Fitting a minibinder to a charged face of a DUF3052 protein

How do you grip a surface that is both charged and greasy? This site on a DUF3052 domain-containing protein from the Bacteroidota/Chlorobiota group sets lysines and arginines among hydrophobic side chains on its strands. A binder has to cover it without taking water away from charges it cannot pair. All structures and binding outcomes here are computed predictions, with no experiment behind them.

Target sequence: MSTGYSKTPLAKKLGIKVGFKIYLYNAPNHYHNLFNELPEHIEYVDTISSMELDLIHAFFKSENTLRDTIVKLKEGLKQNGIIWVSWPKGSSKIETDLNRELVRSIVLETGLVDIKVCAVDEDWSGLKFMYRLKDRK

Starting binder, 85 residues: SEEERNARKNSLKISVEEILDDAEGLGPNPFFPKPDGSADASTPESLEEMIDILKEFIRLAKPEDQEVVAKSRALMKLLRAKLAQ

Here is the predicted structure of the unmutated complex.
């Protein structure tokens, strides 16, 4: 079961498109196994360069780590790019002090805006954020 | 410059197409969960931001963008109705 809760492929739910340059932060070891199919020419990068990333998917268990990391991730994102921030579900055995409202609050403080929530798998939820129009050139 | 305006339009079009793709599962009542098991993050702030992006794209659009413009106008109607609730 590649997508968990629905028939829509996870790559489509996340908005992954052909040629995307993607940065993964602390992704679970099984992350790539979540996808039956991916668009062609996806590039997974190891480092963050300013405003070059089409999509970031970052996984956090701790409020402090999220606060310490999110601004650097935002700076790597293209102004038309997508950032997914994931945290463990309440039903997961993974220990966390995060929840949807806390994640939302922290990331909104950076100036990004949330537009969508979905389950990533049995253990992880995700919120999708983008740059606000006023912060785009 | 015209080059700068076209670059801005093309950059916004990427976001507009993403917003339109997300809206595919909204159906006639955007307050209910989508068929794909996702739910939108439909705060007034999120709705206003999506509307602003759609409006700016339409303002910059060229004749070749008219299919995306039509979809954007239709979506703005739905988002404005949701915002008014």

The binder meets the target with helix 1, helix 2 and the loop between them. Each candidate mutates the reference, meaning the best design so far, and is compared with it. Mutations are always in the binder, and target residues are marked as such.

What does E45Y/D52W do in helix 2? Result: The predicted effect is strongly negative. E45 forms a salt bridge with target R132, while D52 only grazes target L133. The candidate cannot be placed reliably, so its contacts are unknown. Trading two acids for bulky rings may suit this basic surface poorly.

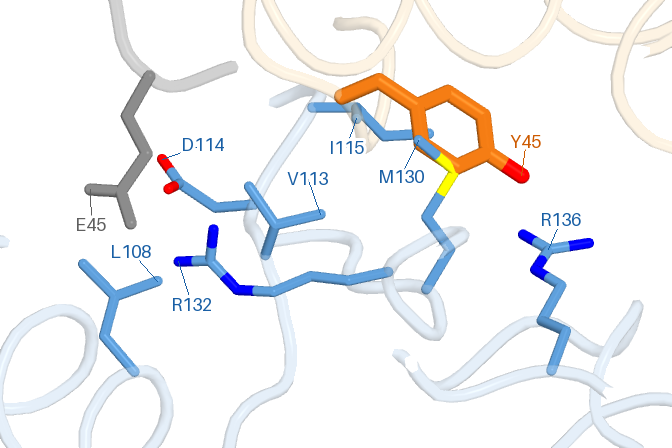
E45Y laid onto the reference pose near target V113, D114 and R132, with the old side chain gray, the new one orange and target residues blue. Here and below, any dashes link polar atoms that lie close in one sampled model; the text follows the consensus of the predictions, so the two can differ.

How does L12D/E49W fare, with one mutation in each helix? Result: It is predicted to bind far more weakly. In the reference, L12 brushes target L133 and R136, and E49 lies against target V113 and R132 while hydrogen bonding to the target L133 backbone. No dependable complex emerges for the candidate, and either mutation could be responsible.

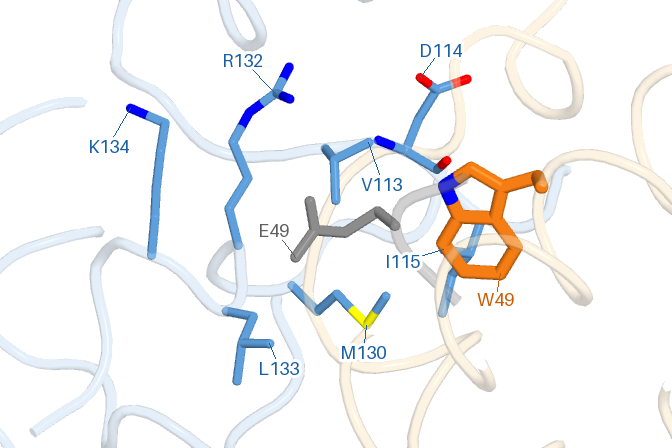
E49W laid onto the reference pose near target V113, I115, M130 and R132.

What about A41E/E45R, in the loop and helix 2? Result: Predicted binding is greatly reduced. The small A41, which rests against target K116, becomes an acid, and the acid paired with target R132 becomes positive. Repulsion at position 45 is plausible, but there is no trustworthy pose in which to check it.

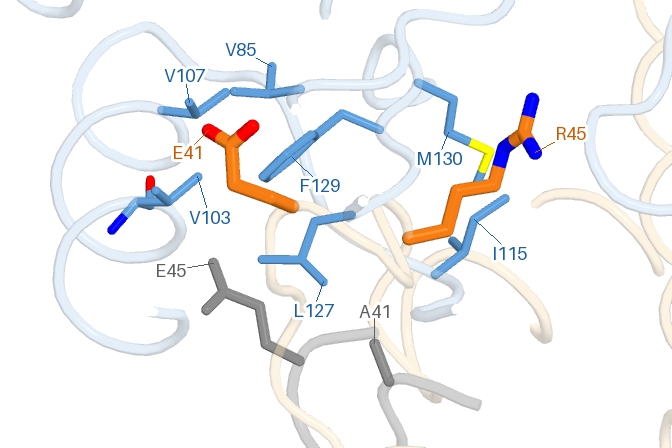
A41E/E45R laid onto the reference pose, with target V103, V107, I115 and M130.

What happens with A41R/E56M? Result: The candidate comes out behind in the prediction. M56 leans on target L133 just as E56 does, but R41 gives up alanine's contact with target K116 and only skims target R100. Binder R8 also loses its hold on target R136 and K137. An extra positive charge may be unwelcome in this part of the loop.

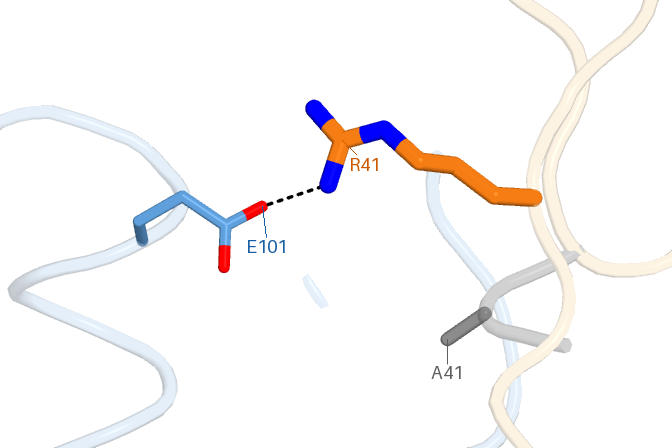
A41R with target E101, the earlier binder laid onto the new pose.

How does R8K/E49F compare? Result: Predicted binding is improved, and this becomes the reference. F49 gives up glutamate's hydrogen bond to the target L133 backbone, but keeps contact with target V113 and R132 and also reaches target I115 and M130. K8 makes no lasting contact, losing arginine's bonds to the backbone of target R136 and K137. A ring covering the hydrophobic patch is the likelier source of the gain, though neither mutation is tested alone.

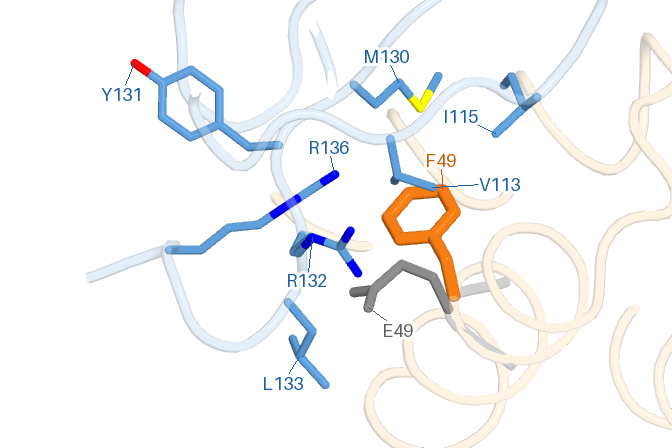
E49F among target V113, I115, M130 and R132.

What does A39Y/A41L do in the loop? Result: It is predicted to destabilize the complex severely. Y39 lies against target R100 and V117, and L41 adds target K116 to alanine's contact with target I115. However, the backbone hydrogen bond from position 39 to target V117 disappears. The larger pair may push the loop out of register with the strand.

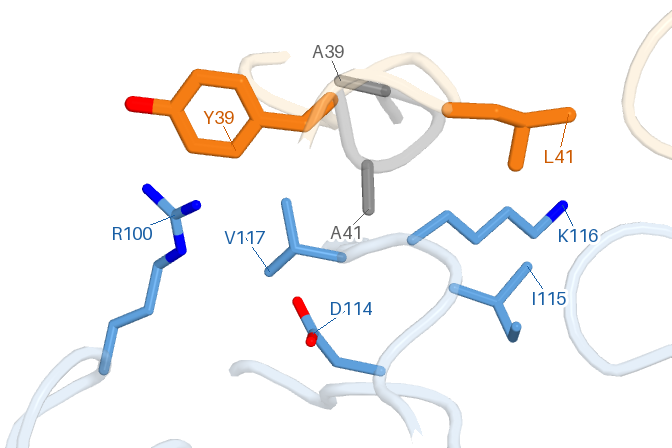
A39Y/A41L beside target R100, I115, K116 and V117.

What comes of E18S/G25E in helix 1? Result: This candidate is predicted to bind more tightly and takes over as the reference. S18 loses glutamate's salt bridges to target K17 and K128 and its packing, offering just a hydrogen bond to the latter lysine. E25, where glycine had no stable contact, meets target T8 and forms a salt bridge with target K116. Binder S15 and I19 now reach target M130, so the helix may settle more snugly. The two contributions cannot be separated.

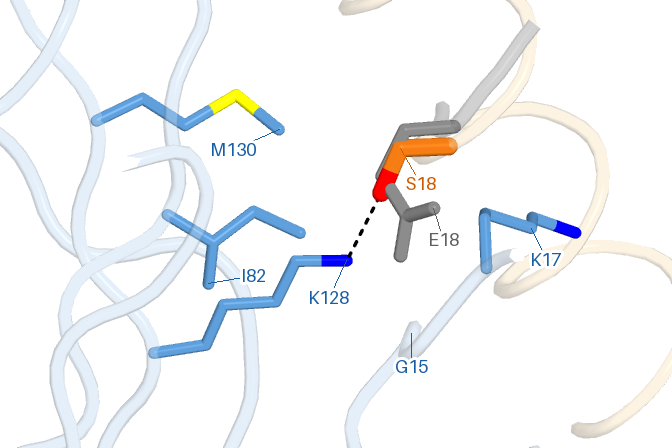
E18S with target K17, I82, K128 and M130.

How does the loop take S38W/T43R? Result: Predicted binding is essentially unchanged. S38 only brushes the target, and W38 finds no steady partner. R43 swaps threonine's hydrogen bond to target R104 for a salt bridge with target D114, but brings its positive charge close to that same arginine. Attraction and repulsion may cancel.

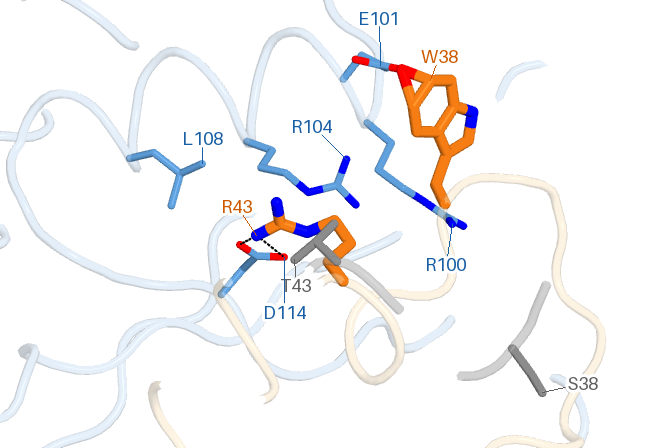
S38W/T43R with target R100, R104 and D114.

What does the loop mutation D40M do alone? Result: The predicted effect is positive, and M40 is carried forward in the reference. Aspartate grazes target R100, I115, K116 and V117, and methionine just grazes target I115 and K116, so the contacts do not explain the gain. Perhaps a neutral side chain is cheaper to pull out of water here.

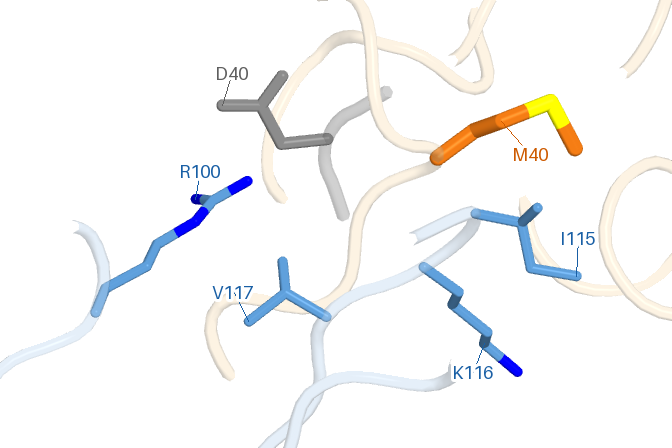
D40M near target R100, I115, K116 and V117.

Where does S11L/A41S land? Result: It comes out about level in the prediction. In helix 1, L11 loses serine's hydrogen bonds to target N80. S41 keeps alanine's backbone bond to target I115 and adds hydrogen bonds to target D114 and the nearby strand backbone. That gain may offset the loss.

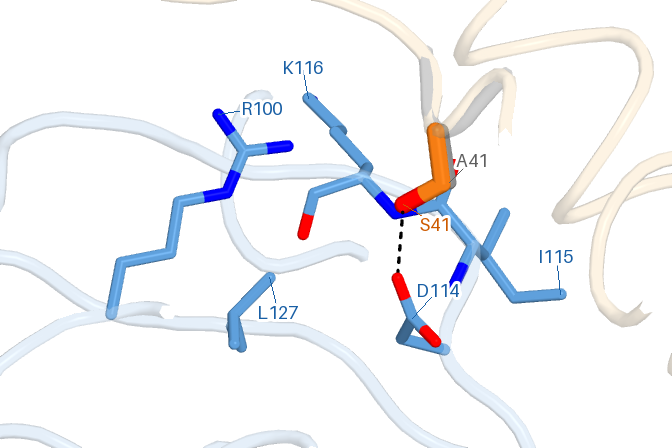
A41S beside target D114, I115 and K116.

What is the effect of S46Y in helix 2? Result: Predicted binding is reduced. Serine hydrogen bonds to both the side chain and backbone of target D114. Tyrosine loses these bonds and lies against target I115, which binder M50 no longer touches. The position appears to suit a small polar group better than a ring.

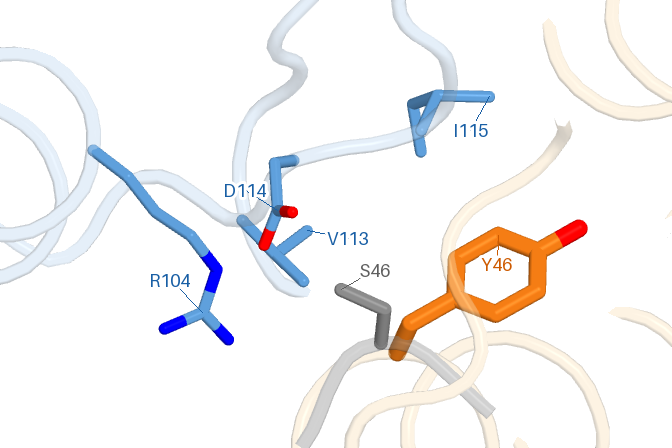
S46Y with target R104, V113, D114 and I115.

What happens when E25D shortens an acid in helix 1? Result: The predicted effect is neutral. D25 loses the salt bridge to target K116 and the contact with target K13, but gains a hydrogen bond to target T8. That particular salt bridge therefore seems replaceable.

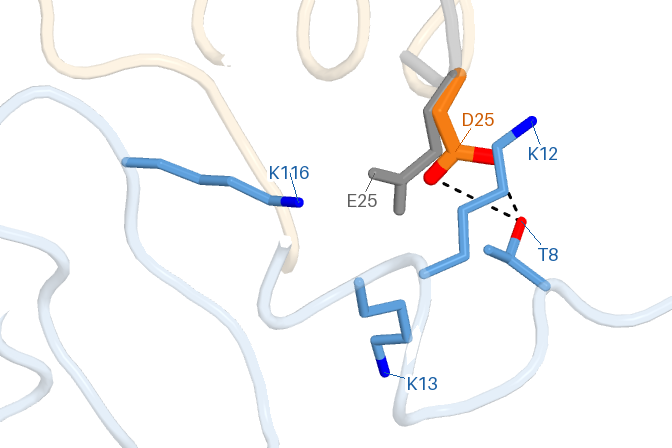
E25D near target T8, K13 and K116.

And L26E, one position along? Result: Predicted binding stays about the same. Both side chains only skim target K116, so the added acid gains no firm partner. Meanwhile binder E25 trades its salt bridge with that lysine for a hydrogen bond to target T8.

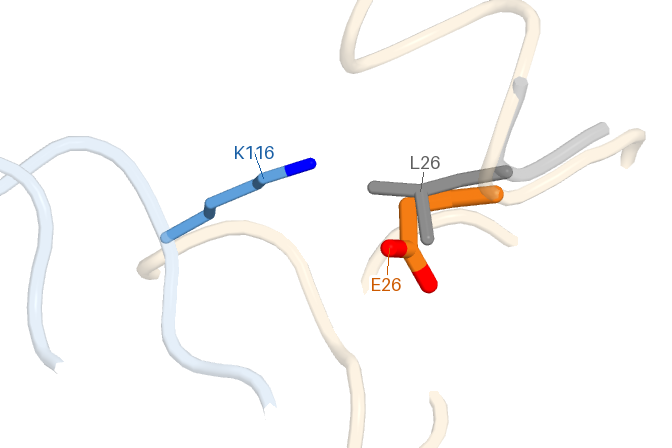
L26E with target K116.

How does S11Q/A39Y perform? Result: It roughly ties with the reference in the prediction. Q11 loses the hydrogen bonds to target N80, while Y39 gains one to target R100 and this time keeps the backbone bond to target V117. Tyrosine can evidently fit here, which suggests that the trouble with A39Y/A41L lies in the leucine or the combination, although the reference has changed since.

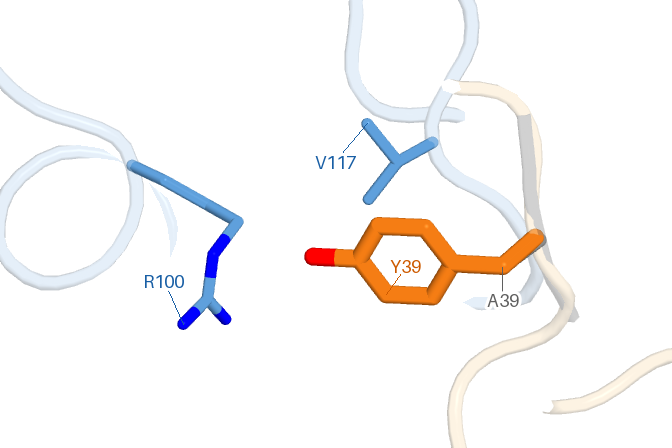
A39Y beside target R100 and V117.

What does I53Q do in helix 2? Result: It is predicted neither to stabilize nor to destabilize the complex appreciably. Isoleucine lightly touches target L133 and R136, whereas glutamine rests on that leucine and hydrogen bonds to the target Y131 backbone. The new bond may only repay the cost of taking the amide out of water.

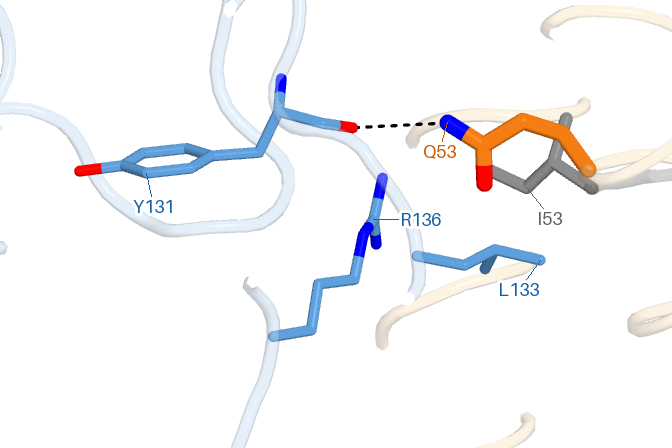
I53Q near target Y131, L133 and R136.

What follows from A41H/E56F? Result: Predicted binding hardly moves. H41 preserves the backbone bond to target I115, hydrogen bonds to target D114 and spreads onto target K116, V117 and L127. F56 takes over glutamate's contact with target L133. A broader footprint need not mean a better design.

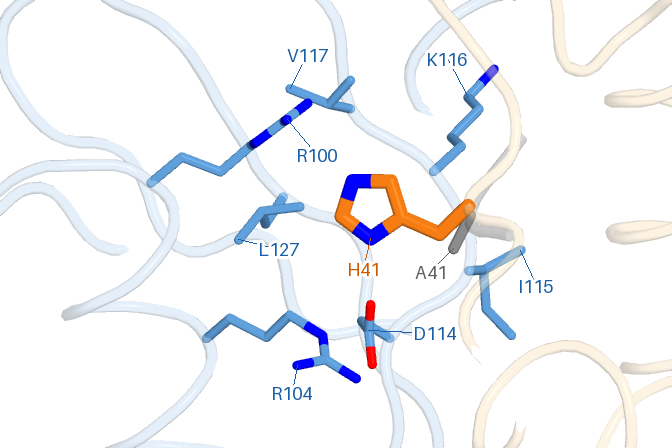
A41H among target D114, I115, K116, V117 and L127.

How about S11H/D36Q, in helix 1 and the loop? Result: The prediction shows no clear change. H11 keeps a backbone hydrogen bond to target N80, loses serine's side-chain bond there and gains one to target R136. Q36 gives up aspartate's salt bridge with target K13. These changes may balance out.

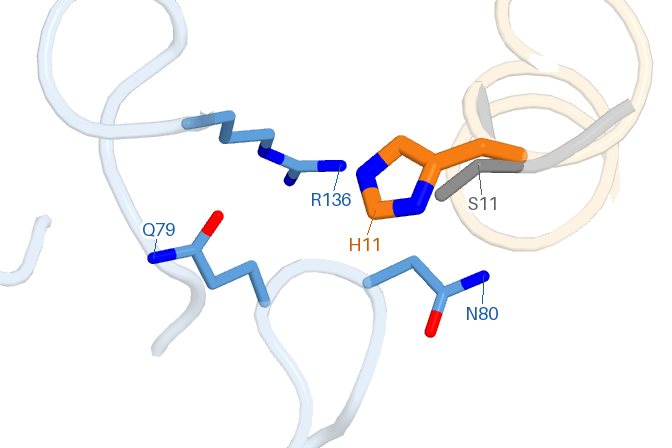
S11H with target Q79, N80 and R136.

The best design in the series carries R8K/E18S/G25E/D40M/E49F. It comes out far ahead of the start in the prediction, with a confidently modelled interface.

Final sequence: SEEERNAKKNSLKISVESILDDAEELGPNPFFPKPDGSAMASTPESLEFMIDILKEFIRLAKPEDQEVVAKSRALMKLLRAKLAQ

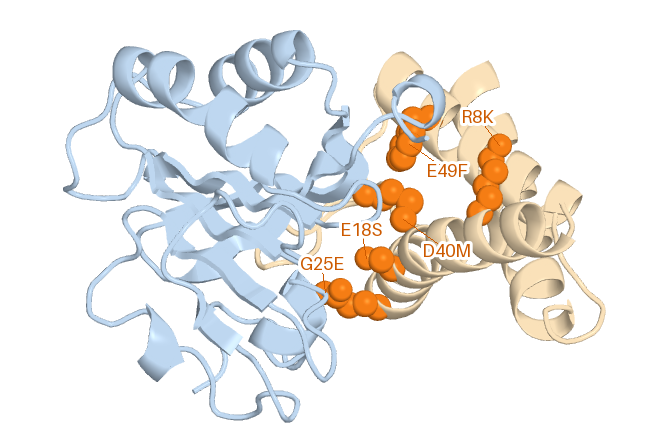
The whole final complex, with the target pale blue, the binder pale orange and side chains that differ from the start as orange spheres.

The predictions favor a binder that meets this target's lysines with acids and its hydrophobic patch with nonpolar side chains. Binder D21, D22, E25 and D36 pair with the lysines, target K13, K17, K116 and K128, and a small polar serine suffices at position 18. Binder F49, supported by I19 and M50, covers target V113, I115 and M130. The loop holds the target strand through backbone hydrogen bonds from positions 39 and 41, with methionine preferred to aspartate between them, while binder S46 bonds to target D114.

The predictions also favor keeping an acid at position 45, near the target's arginines, and avoiding tyrosine at 46. Position 41 accepts alanine, serine or histidine. Glutamate, arginine and leucine there, like tryptophan at 49, call for caution, although each appears only alongside another mutation. Positions 11, 26, 38 and 53 look more forgiving, but the changes tried there bring no predicted gain.